Target, the UPF0102 protein DCZ12_08750 from a Gammaproteobacteria bacterium: MLKAKTTTIGKQAEKVALHYLTQQGLTLESQNFHSRWGEIDLIMRDHNATLIFVEVRSRKKSRYGNAASSVNITKQQKLIKTALVYLQKFKSPPNTRFDVIAIDHHTGDDLNAHIQWIQNAFESQG

Starting binder, a 114-residue nanobody (VHH): QVQLVETGGGLVQPGGSLRLSCTASGFSSSMGVTTWYRQAPGKQRELVAVIFSRDGETNYTDSVRGRFTISRDNTKNMVYLQMNSLKPEDTAVYYCNVFGRNSWGQGTQVTVSS

Co-folded model of the target and the binder:
Amino acid sequence: MLKAKTTTIGKQAEKVALHYLTQQGLTLESQNFHSRWGEIDLIMRDHNATLIFVEVRSRKKSRYGNAASSVNITKQQKLIKTALVYLQKFKSPPNTRFDVIAIDHHTGDDLNAHIQWIQNAFESQG
Amino acid sequence: QVQLVETGGGLVQPGGSLRLSCTASGFSSSMGVTTWYRQAPGKQRELVAVIFSRDGETNYTDSVRGRFTISRDNTKNMVYLQMNSLKPEDTAVYYCNVFGRNSWGQGTQVTVSS
Repeated sequence: MLKAKTTTIGKQAEKVALHYLTQQGLTLESQNFHSRWGEIDLIMRDHNATLIFVEVRSRKKSRYGNAASSVNITKQQKLIKTALVYLQKFKSPPNTRFDVIAIDHHTGDDLNAHIQWIQNAFESQG
Repeated sequence: QVQLVETGGGLVQPGGSLRLSCTASGFSSSMGVTTWYRQAPGKQRELVAVIFSRDGETNYTDSVRGRFTISRDNTKNMVYLQMNSLKPEDTAVYYCNVFGRNSWGQGTQVTVSS
């Protein structure tokens, strides 16, 4: 793999998000799933077998409105394309949704950073 | 809830063609990422084709690549599946779906038989 890895903060954020979502009752199906368009951070499953594609956002820029919690249209399409690559392996694909875990790190490098779980964060609008 | 309506199925001989249509009832200005699935008798539903409305990109399962074409008419807010060189194994109920939504239509039956 020639793609550069995220920073240490990015890796920590994914671990925090995974732990949080597991405590909420979700199970991990896959992480860091790659396609030619991008990567999905976490793929989780709920008790109804719904696949939940999770984008983890960990930026101090959350003070700039909802930028840290929102996913722009270009990124949304990359996530959808990557999710459809993942789903091609299923003969009977499950129900799906996209969630965001937004982790707001203030200047203190606090491991107890605020976690916001945004379910159904976006829909395919075109 | 948005309801999806599939039309265009029917009985056709091997080697024949059909065009399926997918439209949204209950109004949606966008069919974003539209997929076609099919379900043959006694089998699970499988992905057939996908189209991304934003950039027009398409993808197909290997068994239909080169024979089926998914397309979108932005002026009618409709998605089509053109099926050529049909084979008996294409016999199934075909469903369209908008990615990220938990709603399914009734489907349209395609039967390929001599």

The site centred on a helical stretch of the target, with hydrophobic I80, A83, L84 and L87 among polar K81 and Q88. It also took in the target's P93 loop, strand residue F98 and, near the chain's end, S124. The nanobody met it with all three CDRs and part of its framework. Numbering is sequential along each chain, with no antibody scheme applied. All structures and binding changes here were computed, and none was observed in an experiment.

Each step mutated the baseline, meaning the best design up to that point. The first was R54→L in CDR2, where the arginine lay against target I73. In the prediction, the mutation seemed to hurt binding. The variant had no reliable pose, so there were no new contacts to read, but a hydrophobic neighbour evidently wasn't enough to make leucine a good substitute.

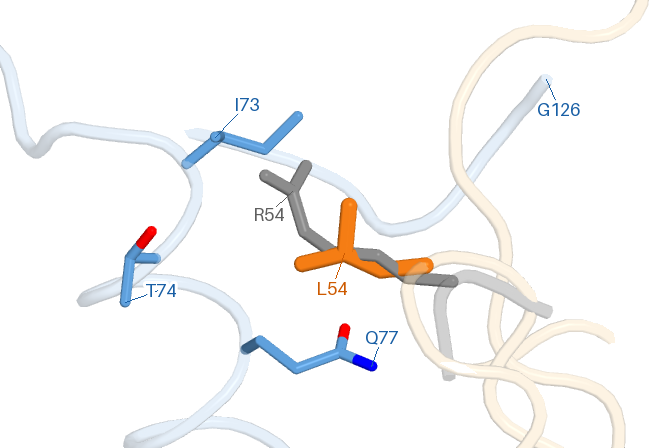
R54→L near target I73, T74, Q77 and G126, with the old side chain gray, the new one orange and the target's residues blue. Dashes in these pictures mark polar contacts in a single prediction; the text counts only contacts that most of the models share.

Step 2 was V33→I in CDR1, at a valine touching target I80 and S124. This variant's predicted binding was weaker than the baseline's, and its placement on the target was uncertain. Isoleucine adds just one methylene, so there may have been little spare room there.

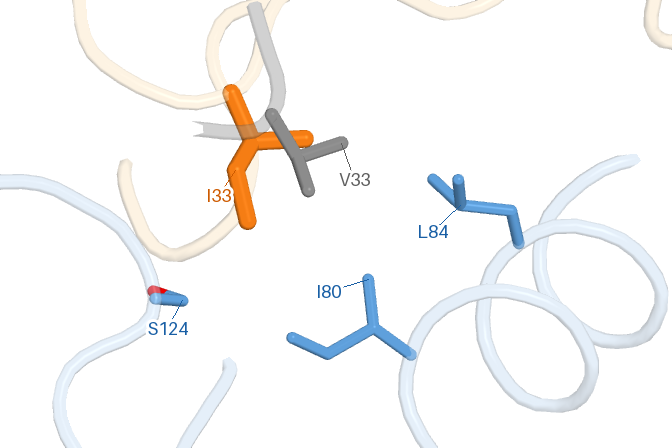
V33→I beside target I80, L84 and S124.

Step 3 tried T58→A, at a CDR2 residue with no consistent target contact. The mutant was predicted to outperform the baseline and replaced it. Alanine made no lasting contact either, but the neighbouring binder residue E57 gained a hydrogen bond to target Q77. Any benefit was probably indirect, perhaps through how CDR2 sat.

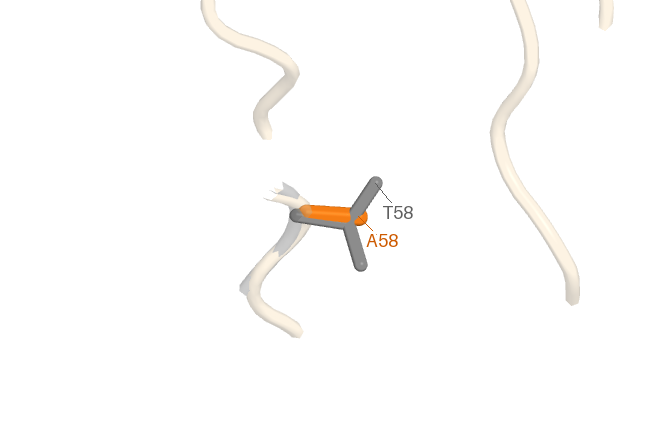
T58→A, with the old binder laid onto the new pose and no target residue close enough to draw.

Step 4 was D55→N + F99→R. In CDR2, D55 only grazed target Q77 and G126. In CDR3, F99 nestled among target I80, A83, L84, L87 and F98, and also touched S124, with a backbone hydrogen bond to it. Against the baseline, the computed result was far worse, and no dependable pose emerged. Putting a charge into that greasy patch was the likely problem, though this step couldn't separate the two mutations.

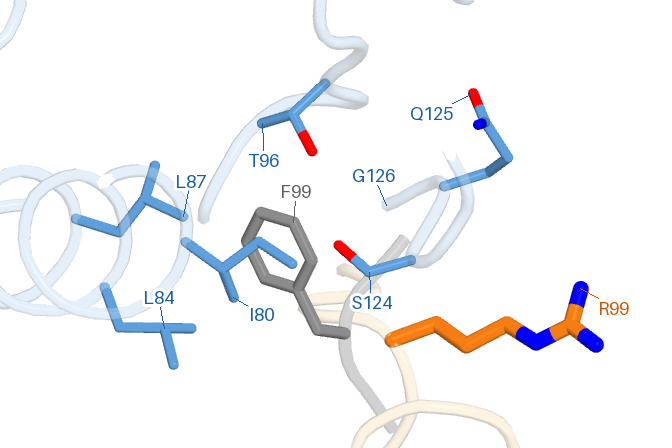
F99→R among target I80, L84, L87, T96 and S124.

Step 5 repeated R54→L, now with A58 present. Here the arginine rested against target G126, and their backbones shared a hydrogen bond. The mutation appeared to hurt predicted binding badly, again leaving the pose unresolved. Leucine can make the same backbone bond in principle, so the arginine side chain itself probably mattered.

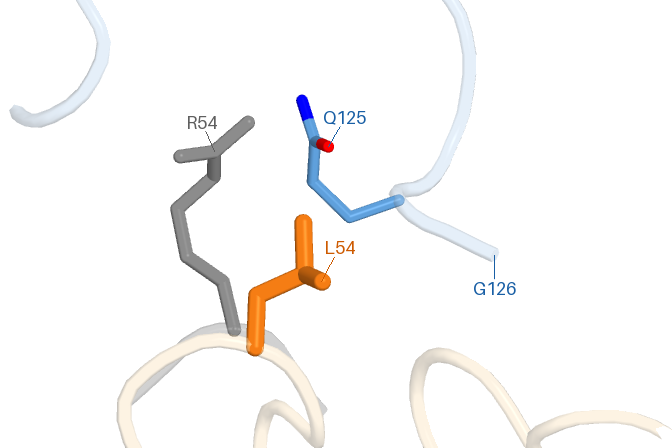
R54→L next to target Q125 and G126.

Step 6 combined D55→A + N102→F. D55 had its faint contact with target Q77 and G126, while N102 in CDR3 lay against target N95 and hydrogen-bonded to it. Modelled binding came out weaker than the baseline's. A55 had no persistent contact, F102 only brushed target P93, P94 and N95, and binder F99 lost its side-on contact with target S124. The ring seemed a poor trade for a hydrogen bond, but either mutation could have been responsible.

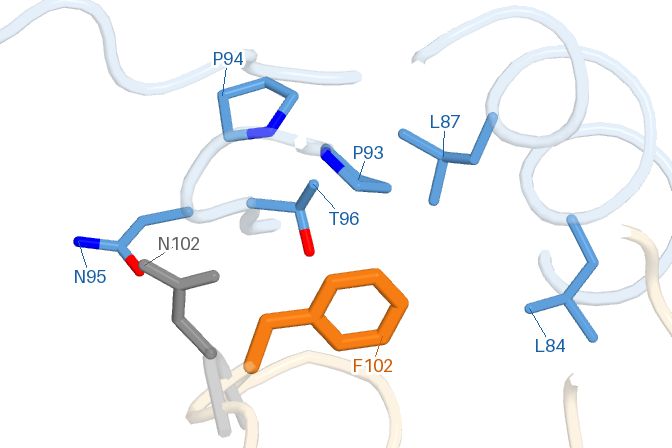
N102→F by target P93, P94, N95 and T96.

Step 7 was R54→Y, replacing the arginine that sat against target G126. The variant was predicted to underperform the baseline by a wide margin and couldn't be placed with confidence. Tyrosine is large and can donate a hydrogen bond, so arginine's flexibility or positive charge may have been what was missing.

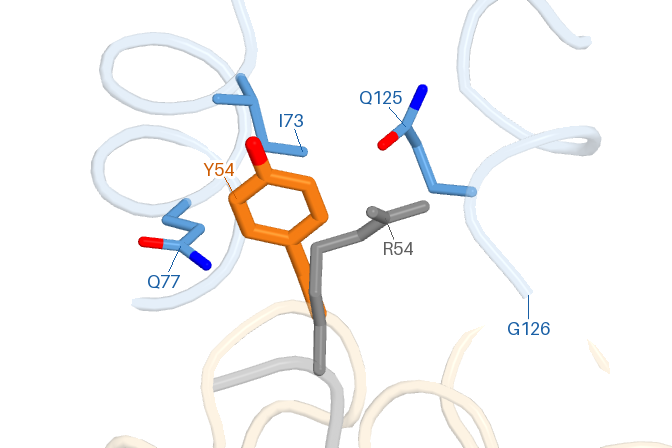
R54→Y near target I73, Q77, Q125 and G126.

Step 8 paired N59→D + F99→W. N59 in CDR2 touched target W37 and K81, and F99 occupied the hydrophobic patch around target L84. The computed comparison came out better, and both mutations entered the baseline.

D59 kept the old contacts, adding a salt bridge to target K81 and a hydrogen bond to target W37. W99 stayed in the patch, reached target F53, and hydrogen-bonded to target T96 and S124. Binder D55 took over from E57 in hydrogen-bonding to target Q77, and binder R54 gained a bond to the target G126 backbone. An acid beside a lysine and a bigger ring in a hydrophobic patch both made chemical sense, but neither could be credited alone.

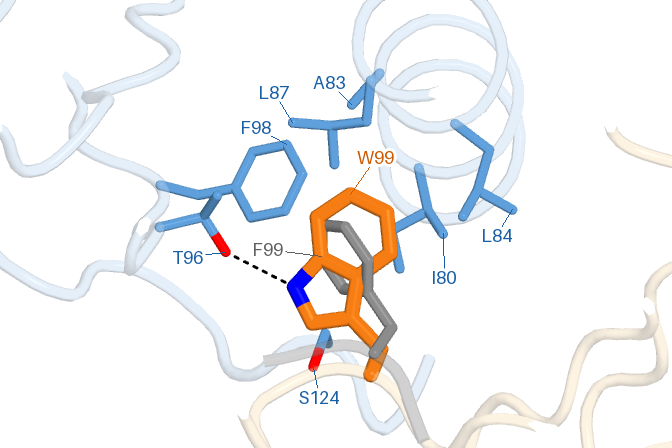
F99→W among target I80, A83, L84, L87, T96, F98 and S124.

Step 9 tested R54→L on this background, where the arginine touched target I73 and G126 and hydrogen-bonded to the latter's backbone. The mutation seemed to lower predicted binding. Leucine made only glancing contact with I73, while binder L47 picked up target W37. The shorter, nonpolar side chain apparently couldn't stand in for arginine's reach.

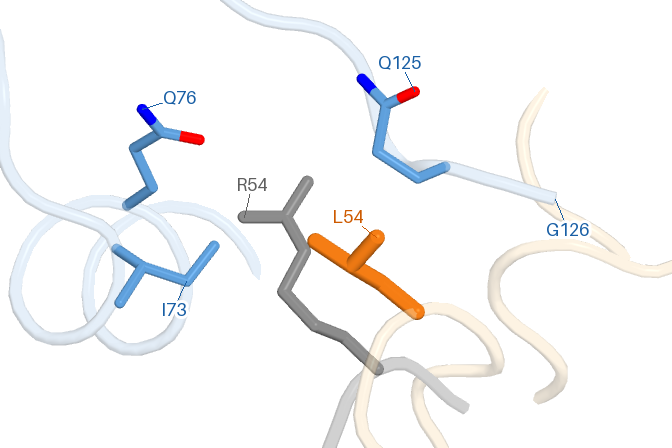
R54→L near target I73, Q76, Q125 and G126.

Step 10 was S103→G, at a CDR3 serine with no regular target contact. Predicted binding was on par with the baseline's, and the serine stayed. Glycine skimmed target P93, and binder Y60 gained a backbone hydrogen bond to target R36. Meanwhile, binder R54 let go of target G126, and binder E57 lost its salt bridge to target K81. These shifts may have cancelled out.

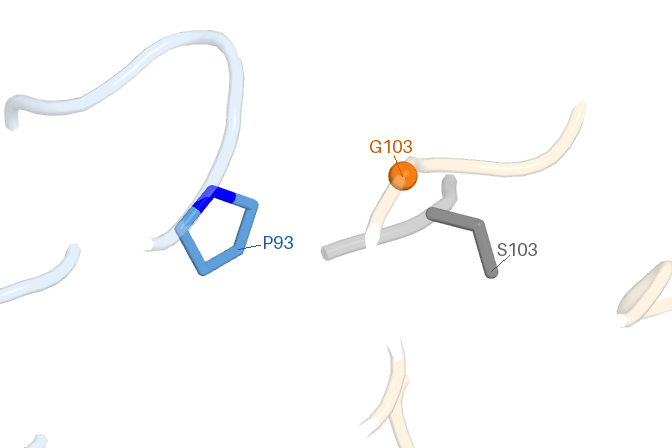
S103→G near target P93, with the old binder laid onto the new pose.

Step 11 tried D55→N by itself, at an aspartate now hydrogen-bonded to target Q77. The mutant outperformed the baseline in the model and was carried forward. Asparagine kept that bond, while binder R54 lost its bond to the target G126 backbone and binder E57 its salt bridge to target K81. Those contacts didn't explain the gain, though shedding a negative charge near binder E57 and D59 might have helped. The result also pointed to F99→R as the likelier culprit in step 4, albeit on a different background.

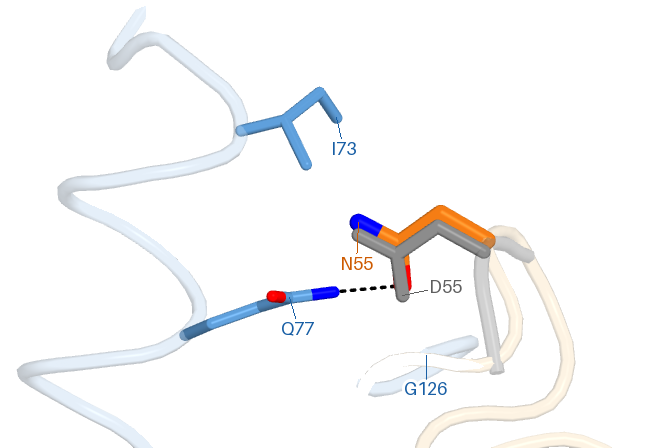
D55→N near target I73, Q77 and G126.

Step 12 was D59→M. The aspartate lay against target W37 and K81, with a hydrogen bond to the first and a salt bridge to the second. Compared with the baseline, the prediction was far worse. Methionine touched both residues but made neither polar interaction. The binder's framework also loosened: Y37 lost contact with target Q88 and its bond to the target L84 backbone, and L47 lost its backbone bond to Q88. That suggested the carboxylate was an anchor that bulk alone couldn't replace.

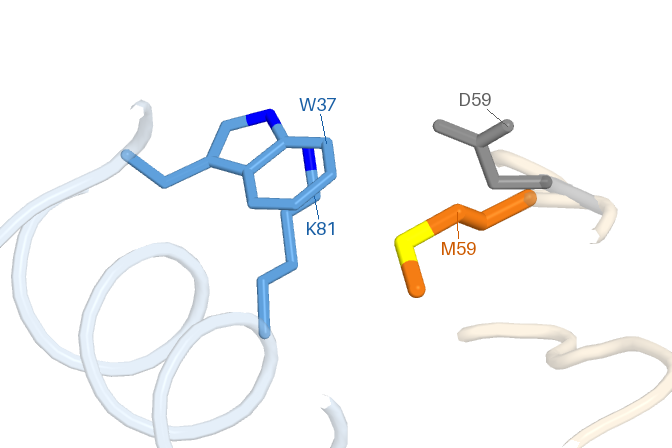
D59→M beside target W37 and K81, with the old binder laid onto the new pose.

Step 13 was F52→L + N55→D. In CDR2, F52 lay across target Q77, I80 and K81, and N55 hydrogen-bonded to Q77. Together, the mutations seemed to do serious harm to predicted binding. L52 reached the same residues, but D55 had no stable contact. Binder R54 also came away from target I73, and binder W99 from target S124. Undoing step 11 probably cost something, and leucine may have covered the helix less well than a ring, but their shares were unknown.

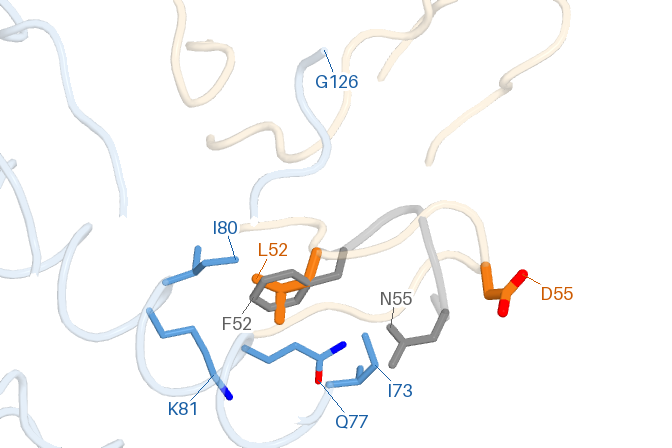
F52→L + N55→D near target I73, Q77, I80, K81 and G126.

Step 14 was R54→T, with the arginine now touching only target I73. The variant's computed binding was weaker than the baseline's. Yet threonine hydrogen-bonded to target Q77 and settled against target G126, bonding to its backbone too. The contacts didn't account for the loss. Like leucine and tyrosine, threonine lacks arginine's long, positively charged side chain, which may have been the common cause.

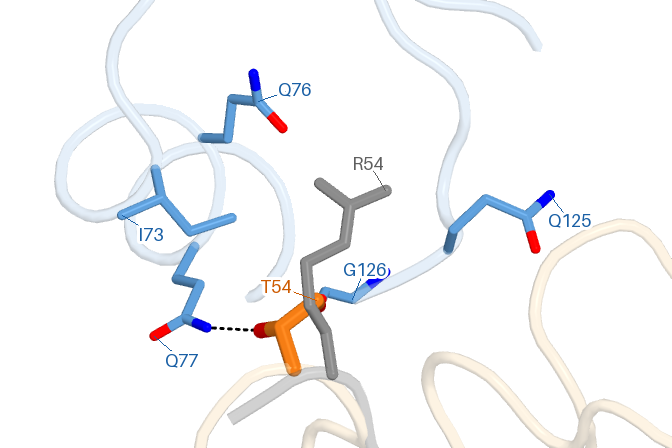
R54→T near target I73, Q76, Q77, Q125 and G126.

Step 15 tried N102→G, where the asparagine hydrogen-bonded to the backbone of target P93 and P94. The mutant was expected to outperform the baseline and took its place. G102 made a backbone hydrogen bond to target N95. In the framework, binder R45 gained a bond to the target K91 backbone and binder L47 met target Q88. Binder W99 picked up target R97 while giving up L87 and S124. Removing the side chain plausibly let CDR3 lie closer to the target's loop and strand.

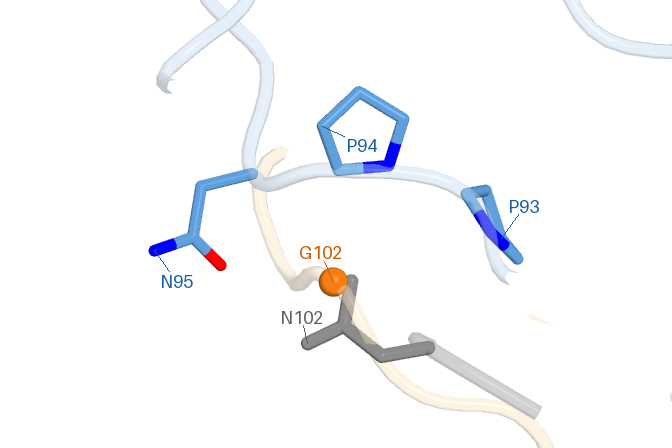
N102→G beside target P93, P94 and N95.

Step 16 was G100→N, at a CDR3 glycine whose backbone hydrogen-bonded to target T96. Set against the baseline, the modelled result was worse. Asparagine bonded to T96, including its backbone, and binder V33, R54 and W99 gained contacts with target I80, Q76 and S124 respectively. However, binder R45 lost target K91, binder L47 lost target L84, and W99 no longer rested against T96. Making room for a side chain may have shifted the wider interface.

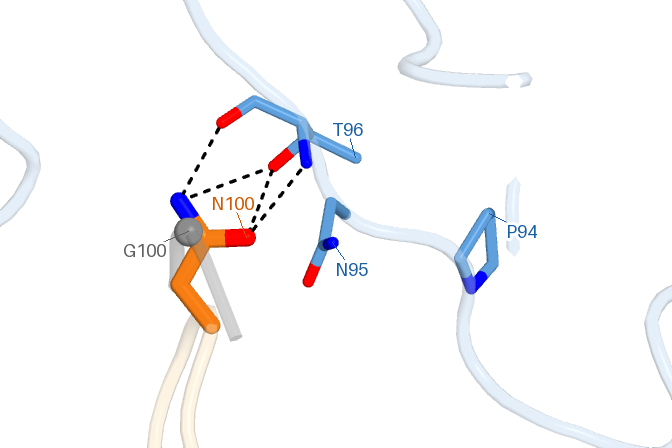
G100→N beside target P94, N95 and T96.

Step 17 was G102→E, replacing the glycine whose backbone bonded to target N95. The mutation looked harmful to predicted binding. Glutamate scarcely reached target P93, binder G100 lost its backbone bond to target T96, and binder W99 gave up target R97 for L87. Binder R54 gained a bond to target Q76. Taken with asparagine and, less cleanly, phenylalanine, this suggested that a sizeable side chain at 102 held CDR3 off the target's backbone.

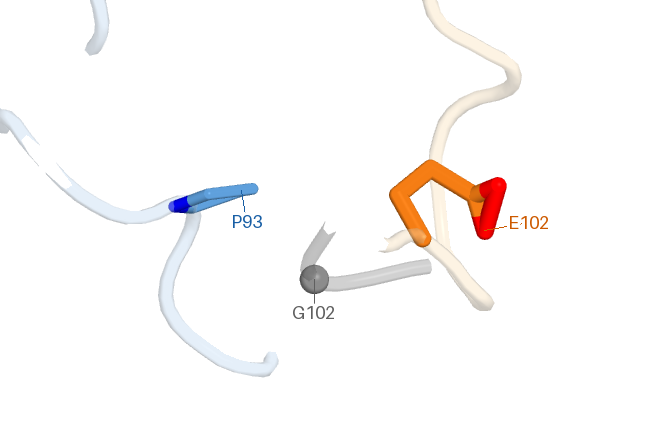
G102→E near target P93, with the old binder laid onto the new pose.

The best design overall came from step 15 and carried D55→N + T58→A + N59→D + F99→W + N102→G. It was predicted to bind far better than the starting nanobody, with a confidently modelled interface.

Final sequence: QVQLVETGGGLVQPGGSLRLSCTASGFSSSMGVTTWYRQAPGKQRELVAVIFSRNGEADYTDSVRGRFTISRDNTKNMVYLQMNSLKPEDTAVYYCNVWGRGSWGQGTQVTVSS

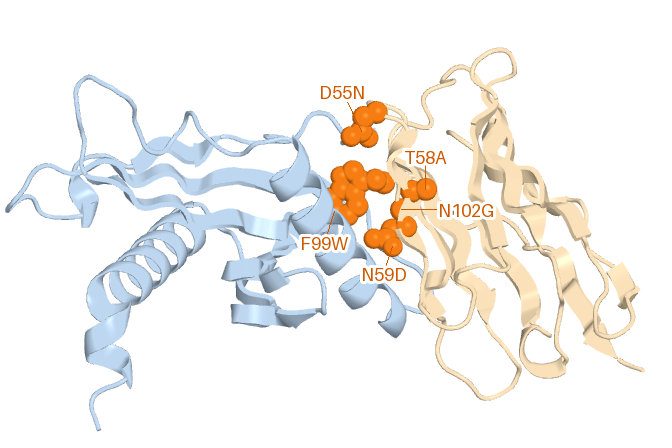
The whole final complex, with the target pale blue, the binder pale orange and the side chains that differ from the start shown as orange spheres.

For this target, the predictions favored a large aromatic at binder position 99, set among target F53, I80, A83, L84 and F98, although tryptophan was never tested alone. They also favored an acid at binder 59, where aspartate finished with salt bridges to target R36 and K81 and a hydrogen bond to target W37. Binder F52 and V50 covered the helix, and framework Y37, R45, L47 and W104 held the stretch from target L84 to P93. Of those supporting residues, only F52 was mutated, and only in a pair.

Around that core, the predictions preferred arginine at binder 54, neutral asparagine at 55 facing target Q77, alanine at 58, and glycines at 100 and 102, where CDR3 bonded through its backbone to target T96 and N95. They argued against leucine, tyrosine or threonine at 54, isoleucine at 33, methionine at 59, larger residues at 100 or 102, and probably a positive charge at 99. Extra hydrogen bonds at the mutated residue were no guarantee of better predicted binding, as T54 and N100 showed.